Interviewer: The target is a YkgJ family cysteine cluster protein from a Leptospiraceae bacterium, possibly just one domain of it, and the binder is a nanobody.

Target sequence: MPSEEDPKLFERTTVKGLRAVLSPRKSFDFSCTACGKCCRGPGSVYFTPDDLKAVEEHLGLDAAGKADLRGRLIQAEENGYYVHRAGGACRLLGSDNRCTVYPVRPLQCRTYPFWPSSFVSRTDLEALAEECPGTLKGKGRRYSLLSTARRVNKTRRQFLEAQKEPDEHFMI

Starting nanobody: EVQLVESGGGLVQAGGSLRLSCAASGSISSFNAIGWYRQAPGKQRVVVASIIFVEVLLYSNSVKGRFTISRDNAKNTVYLQMNSLKPEDTAVYYCWLGRRNQGDYWGQGTQVTVSS

The two are predicted to dock like this:
């Protein structure tokens, strides 16, 4: 069993693993096309406590506005995260099809598309390409395998560091 | 469309253990949020344990140290190992998978009853 702070846990995405997943491509490419799809689909957006504070400050909310945001739009969960459960378009998506809090968008949104789940297998990578037109079309910024691995591993670290509780890891 | 079926619930005495399983009808590796929720009679469904972004384990304070969430992507199965069970753990336990733009999927639930 690894220890609580095993450095390999943060670096589980490797160049060798990515080479297998991305083959025959030799790099990953991505640029946001501003299509709005990541803000319009169903599912949940997770906010760390720091994400929530940054959003409240960016929007200039007074106490009543903060209470409205937390009581109506972003629900606290017992695990220390806040969740916006959207059945469709994210409530923070503006009428101009742009995120109203883009500069302070939550960690989940800031780290997209470099989520570890998208780079586990070829099937996962294909799912990413289907949901985001800015990925794997040859037109975006190119990221070497090493740069991609580093960004995916950074995403792991950022989410683990955002936890308030001791790091707990289940061994299978 | 993914369907989830929980199993492993039942009646157990306080201090005992149960292991819940959640079998998915499709691949779970593409979901970036996997979890267990529970709903006690008359209460809201609340999170118990989750794995977000493949590797980040989150637990509610009431189960930390006693419950362990895990997954087996090859078997498309999610687990919840529950040790040192208390009567307060009595609830219907739901498996859940989520990914932004693909949606949230819920199982039908499995009853866990912990007698004193």
């Amino acid at each position: 069993m690894p220890s609580e702070e095993d450095p390999k846990l943060f670096e589980r995405t490797t160049v060798k693993g990515l080479r297998a997943v991305l083959s025959p491509r030799k790099s990953f490419d991505f640029s946001c096309t501003a299509c709005g799809k990541c803000c319009r689909g169903p599912g949940s957006v997770y906010f760390t406590p720091d994400d929530l504070k940054a959003v409240e400050e960016h929007l200039g909310l007074d106490a009543a506005g903060k209470a409205d945001l937390r009581g109506r739009l972003i629900q606290a969960e017992e695990n220390g995260y806040y969740v916006h459960r959207a059945g469709g378009a994210c409530r923070l998506l503006g009428s101009d099809n742009r995120c109203t809090v883009y500069p302070v968008r939550p960690l989940q949104c800031r780290t997209y598309p470099f989520w570890p789940s998208s780079f586990v297998s070829r099937t996962d990578l294909e799912a990413l390409a289907e949901e985001c037109p800015g990925t794997l079309k040859g037109k975006g910024r190119r990221y070497s395998l090493l740069s991609t691995a580093r960004r995916v591993n950074k995403t792991r670290r950022q989410f683990l560091e955002a936890q308030k509780e001791p790091d707990e890891h289940f061994m299978i | 469309e993914v369907q989830l079926v929980e199993s492993g619930g039942g009646l157990v005495q306080a201090g005992g253990s149960l292991r819940l399983s959640c079998a998915a009808s499709g691949s779970i590796s593409s979901f970036n949020a996997i979890g267990w929720y529970r709903q006690a009679p008359g209460k809201q469904r609340v999170v118990v344990a989750s794995i977000i972004f493949v590797e980040v384990l989150l637990y509610s304070n009431s189960v930390k140290g006693r419950f362990t969430i895990s997954r087996d992507n090859a078997k498309n199965t999610v687990y919840l190992q529950m040790n040192s069970l208390k009567p307060e753990d009595t609830a219907v336990y739901y498996c859940w998978l989520g990914r932004r733009n693909q949606g949230d999927y819920w199982g039908q639930g499995t009853q866990v009853t912990v007698s004193s």

Where is the site?

Designer: It spans the target's C38 and the loop after it, aromatics such as Y46, W115 and F159, and a polar stretch from E77 to N79. Numbering is sequential along each chain, with no antibody scheme. All structures here are computed, and every verdict rests on a predicted interface score, not a measured affinity.

Interviewer: What does L58Y do in the nanobody's CDR2?

Designer: It is predicted to be advantageous and becomes the working design. Leucine rests against the target's N79, Y81 and Q163. Tyrosine keeps N79, gives up the others, and both touches E78 and hydrogen-bonds to its backbone. A side chain with a polar group probably suits this polar stretch, although contacts elsewhere change too.

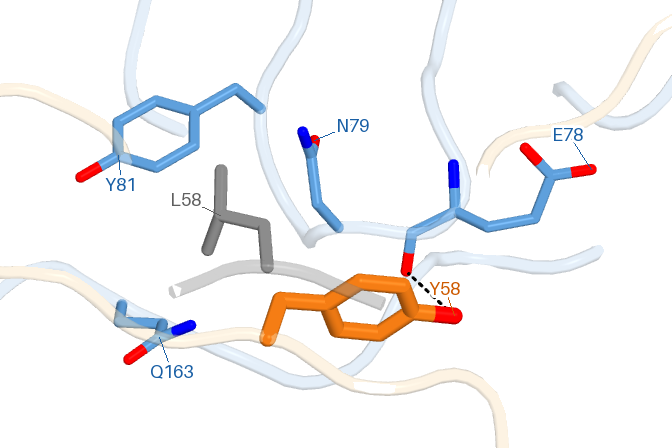
L58Y near target E78, N79, Y81 and Q163, with the old side chain gray, the new one orange and target residues blue. Dashes in these pictures mark polar contacts in a single prediction; the description keeps to bonds found in a majority of the models.

Interviewer: And Y58N/R100F?

Designer: That is far inferior by the score. Asparagine replaces the tyrosine beside target E78, while in CDR3, phenylalanine cannot reproduce arginine's side-chain hydrogen bonding along the target backbone around C38 and G41. No reliable pose emerges, so the new contacts are unknown.

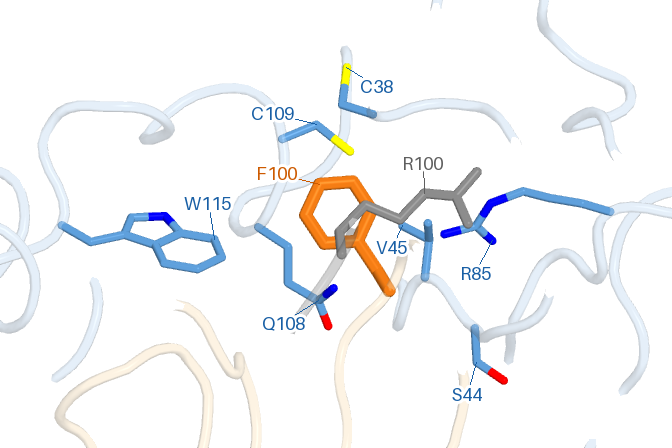
R100F with target C38, V45, Q108 and W115.

Interviewer: How about L57Q/R100H?

Designer: The modelled interaction gets much weaker, and the placement is uncertain. Binder L57 only grazes the target, whereas R100 is well engaged with its backbone. Histidine is shorter and mostly uncharged, which may matter, but the changes aren't separated.

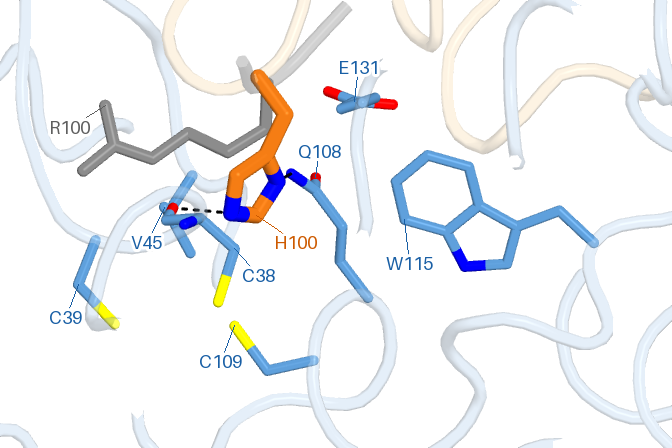
R100H with target C38, C39, V45 and W115.

Interviewer: What follows from E55S/Y58R?

Designer: It is predicted to be very damaging, with no dependable pose. Serine removes the CDR2 salt bridge to target R156, and arginine replaces the ring lying against target E78 and N79. Either could be costly.

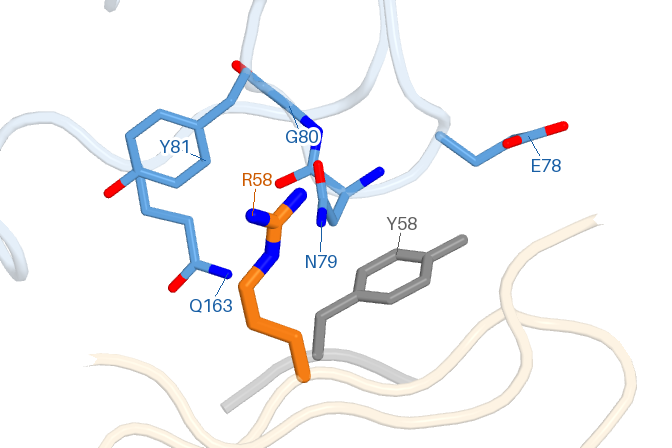
Y58R near target E78, N79 and Y81, with the variant laid onto the earlier design's pose.

Interviewer: What about N32F in CDR1?

Designer: The variant is inferior by the score, so it isn't kept. Asparagine touches target W115, and phenylalanine reaches Y46 and Q108 as well. But the pose shifts: binder S30 loses its backbone hydrogen bond to target D124, and binder F53 leaves target Q108. The contacts don't settle why the balance is unfavorable.

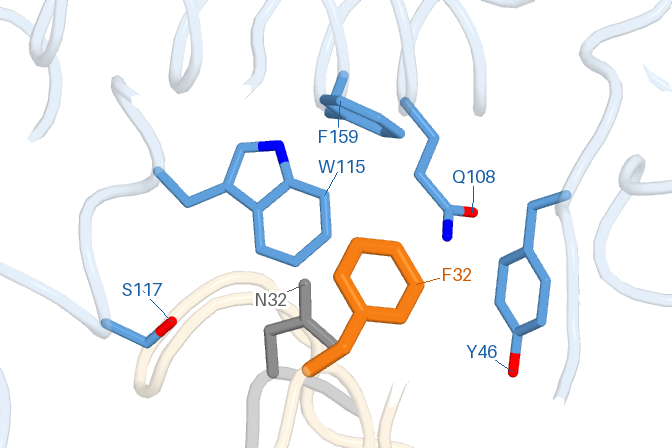
N32F among target Y46, Q108 and W115.

Interviewer: Take A33V/R99N/G103L.

Designer: The modelled interaction weakens sharply, leaving no trustworthy pose. In CDR3, R99 forms a salt bridge with target E131 and hydrogen bonds with S117 and S118, and asparagine lacks its charge and reach. The other changes add bulk where the binder skims target Y46, P42 and G43, so crowding is also possible.

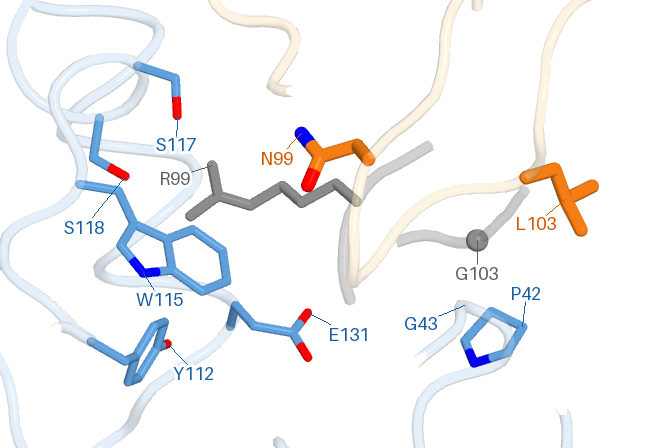
R99N and G103L with target P42, G43, S118 and E131.

Interviewer: How does I51V/F53L fare?

Designer: It ranks far below the working design by the score and can't be placed reliably. Binder I51 has no consistent target contact, but F53 lies against target Q108, W115 and F159. Leucine may be a poor substitute for a flat ring there, though valine could also disturb CDR2.

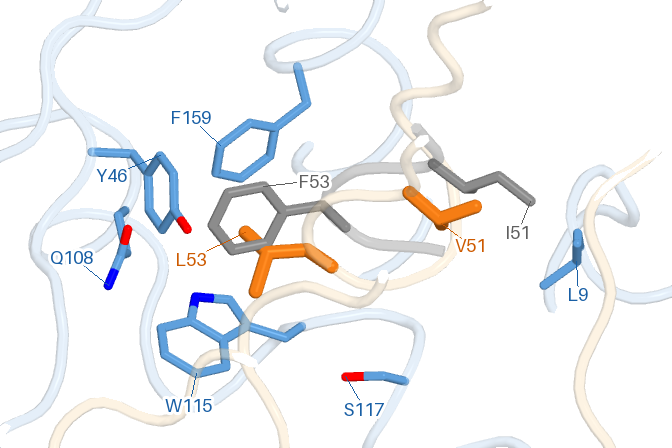
F53L and I51V with target Q108, W115 and F159.

Interviewer: And F53M/L57T/R100P?

Designer: Heavy damage is predicted, and the pose is unresolved. Methionine removes that same ring, and threonine replaces a marginal contact. Proline erases arginine's hydrogen-bond donors and constrains the CDR3 backbone. The blame can't be apportioned.

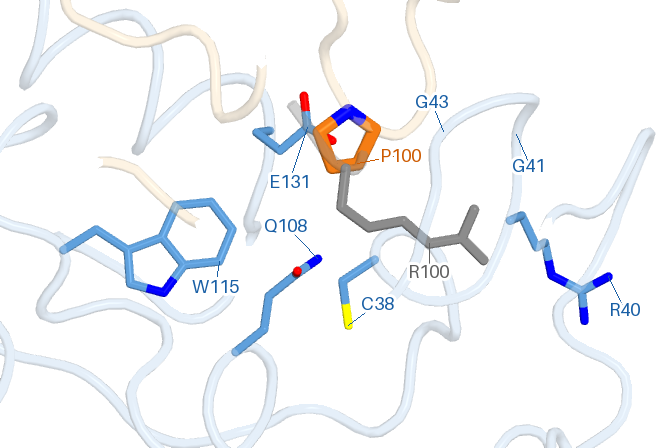
R100P with target C38, G41 and G43.

Interviewer: What happens with S50N/I52M?

Designer: The modelled interaction becomes much weaker, without a credible pose. Binder S50 just brushes target N79, and I52 sits against target Y81. Larger or more flexible side chains might fit badly here, but such light contacts don't explain the size of the drop.

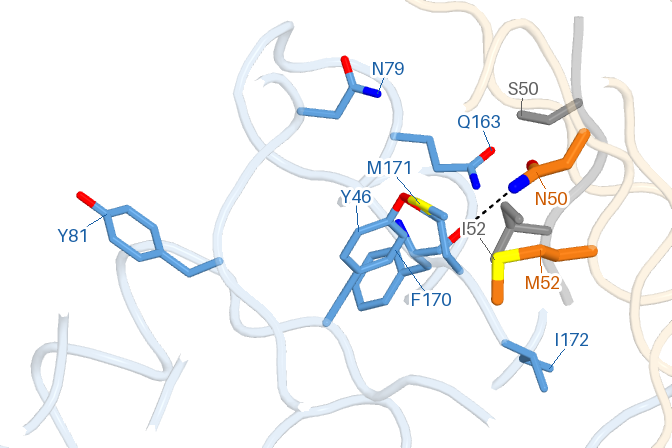
I52M and S50N with target Y46, N79 and Y81.

Interviewer: Suppose earlier changes are combined as N32F/Y58N/R100F.

Designer: That is far inferior by the score, with no firm placement. It replaces binder residues touching target W115, E78 and the C38 region all at once. Adding N32F doesn't rescue Y58N/R100F.

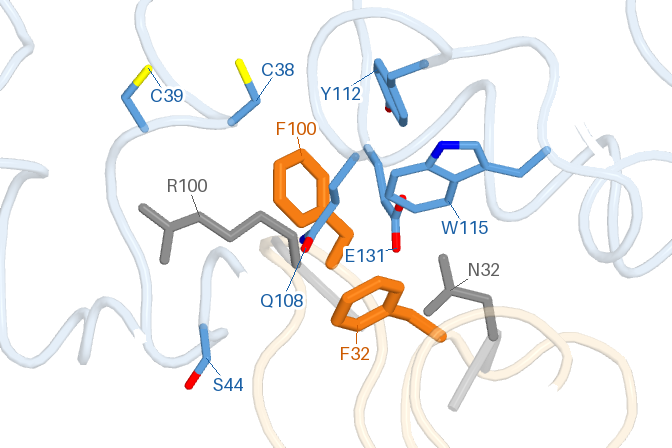
R100F and N32F with target C38, Q108, Y112 and W115.

Interviewer: And the combination N32F/E55D/Y58N?

Designer: It is predicted to be strongly advantageous and becomes the working design. The pose shifts, and binder F32 now meets target Y46, Q108 and F159 besides W115. D55 gives up glutamate's contacts with target L9 and F10, but keeps the R156 salt bridge and adds one to R12. N58 trades the target's E78 for hydrogen bonds to N79 and Q163. CDR1 also exchanges its bonds to target D124 for S117 and E131.

Chemically, a ring settles among aromatics, an acid between arginines and an amide among amides. Since N32F alone scores lower, the changes probably depend on one another, and none earns sole credit.

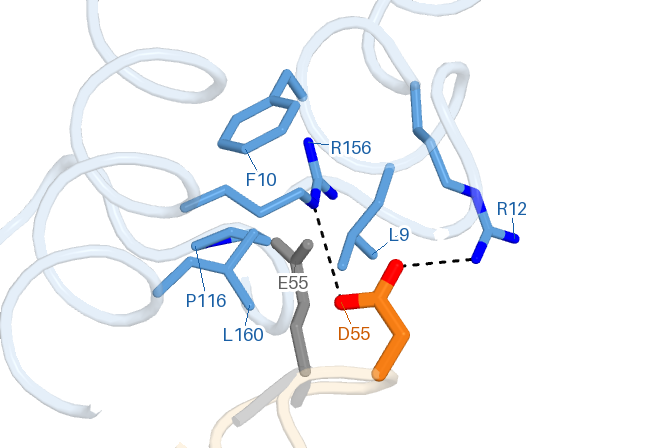
E55D with target L9, F10, R12 and R156.

Interviewer: From there, what does F32Y/F53W/L57W do?

Designer: The modelled interaction gets far weaker, and no pose is convincing. Binder F32 and F53 both lie against target W115 and F159, where an added hydroxyl or a larger ring may not fit. L57 bonds to target Q163 through its backbone, so tryptophan offers no obvious help.

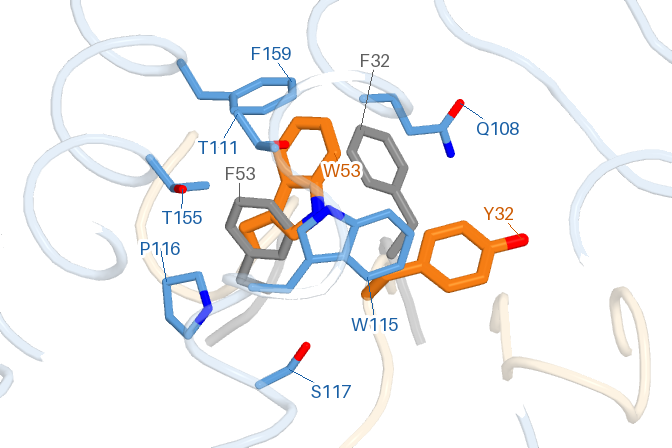
F53W and F32Y near target Q108, W115 and F159, with the variant laid onto the earlier design's pose.

Interviewer: And F32G alone?

Designer: By the score it is greatly inferior, with no reliable pose. Glycine removes the ring touching target Y46, Q108, W115 and F159 and loosens the backbone. This isolated change suggests that the present arrangement depends on that side chain.

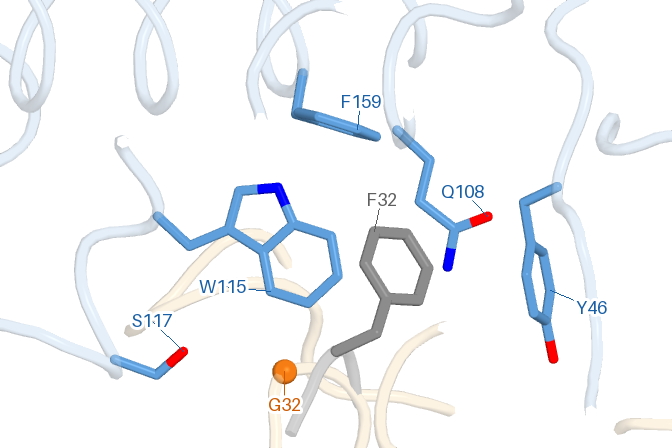
F32G near target Y46, Q108, W115 and F159, with the variant laid onto the earlier design's pose.

Interviewer: What about S30Y/I52P/V54L?

Designer: The prediction is severe damage and an uncertain placement. The binder gives up the serine bonded to target E131 and the isoleucine against Y81 and F159, and gains bulk beside target S117. Proline might also distort CDR2.

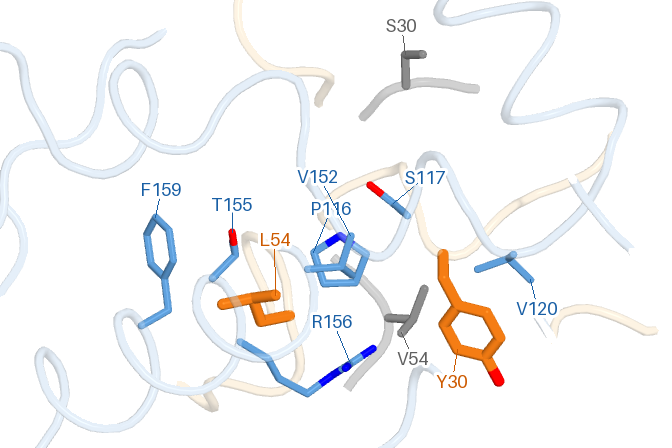
S30Y and V54L near target P116, S117 and V120, with the variant laid onto the earlier design's pose.

Interviewer: How does F32L/F53E/G103N compare?

Designer: It is far inferior by the score, and its pose is undetermined. Both rings against target W115 and F159 disappear, and glutamate brings charge to a largely nonpolar patch. Asparagine might also upset the backbone hydrogen bond between binder G103 and target P42.

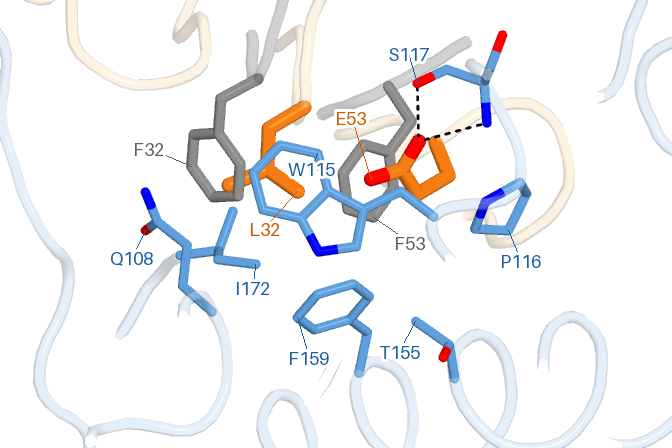
F53E and F32L with target W115, P116 and F159.

Interviewer: And A33L/N101L/Q102S?

Designer: The modelled interaction gets weaker, so the working design stays. Binder L33 gains contact with target N79, which alanine lacks. L101 touches target C38 and E131 but loses asparagine's hydrogen bond to the K37 backbone, and S102 loses the backbone bond to target P42. CDR1's bonds to target S117 and E131 go too. The added packing may not repay those polar losses, even with a new salt bridge from binder R99 to target E131.

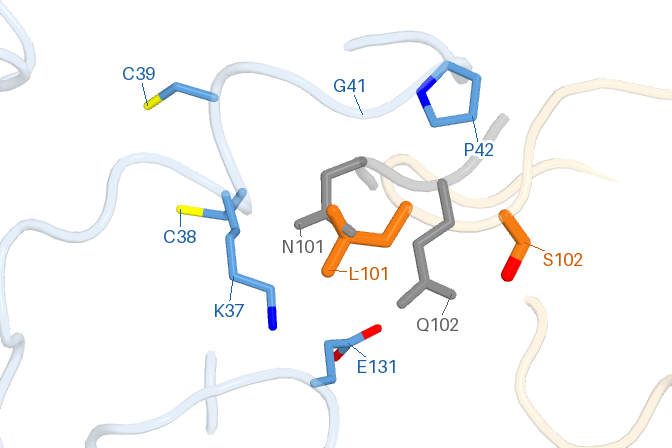
N101L and Q102S with target K37, C38, P42 and E131.

Interviewer: What does R100F/N101R do?

Designer: It is superior by the score and is carried forward. By now, binder R100 has only a limited hold, on target C38 and C109. Phenylalanine keeps C38 and reaches Q108, Y112 and W115. Binder R101 gives up asparagine's bond to target K37, but hydrogen-bonds to Y112 and the E131 backbone and lies against C38 and C132. The gain comes despite its like charge near target K37 and the loss of binder G103's bond to target P42.

R100F also appears in variants that score poorly, so the shifted pose or the neighboring arginine may be what lets it fit.

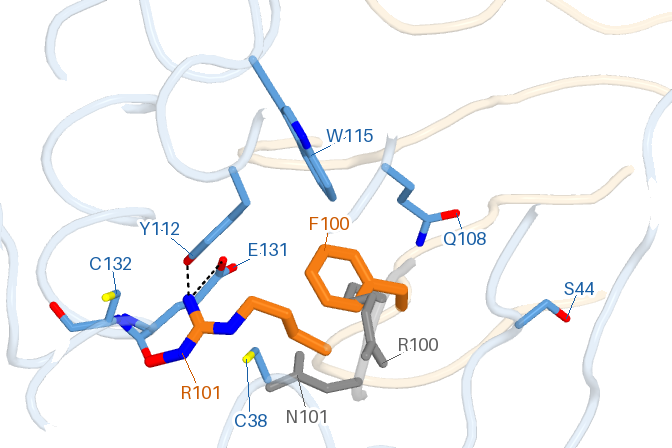
R100F and N101R with target C38, Y112, W115 and E131.

Interviewer: Which design comes out best overall?

Designer: That one, which is far superior to the start by the score and has a confidently predicted interface. Relative to the starting nanobody, it carries N32F/E55D/L58N/R100F/N101R.

Final sequence: EVQLVESGGGLVQAGGSLRLSCAASGSISSFFAIGWYRQAPGKQRVVVASIIFVDVLNYSNSVKGRFTISRDNAKNTVYLQMNSLKPEDTAVYYCWLGRFRQGDYWGQGTQVTVSS

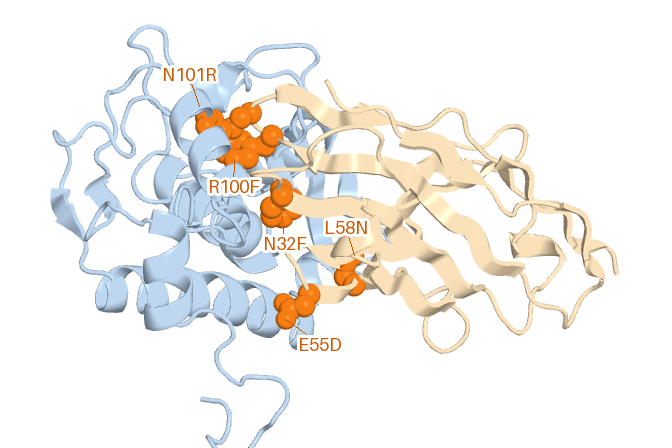
The whole final complex, with the target pale blue, the binder pale orange and side chains that differ from the start as orange spheres.

Interviewer: So what does this target want from a binder?

Designer: The predictions favor phenylalanines at binder positions 32, 53 and 100 around target W115, extending to Y46, Y112 and F159, with hydrophobic I52 beside them against target Y81. Around that core, they favor an acid at binder 55 for target R12 and R156, a hydrogen-bonding side chain at 58 near target N79, and arginines at 99 and 101 toward target E131.

They disfavor stripping the ring from binder 32 once the interface is arranged around it. Replacing F53 or I52, or removing the charge at 55 or 99, also looks risky, though that evidence comes only from combined changes. Extra nonpolar contact at the expense of CDR3's hydrogen bonds is no sure gain, and the rings at 32 and 100 are favored only alongside suitable partner changes.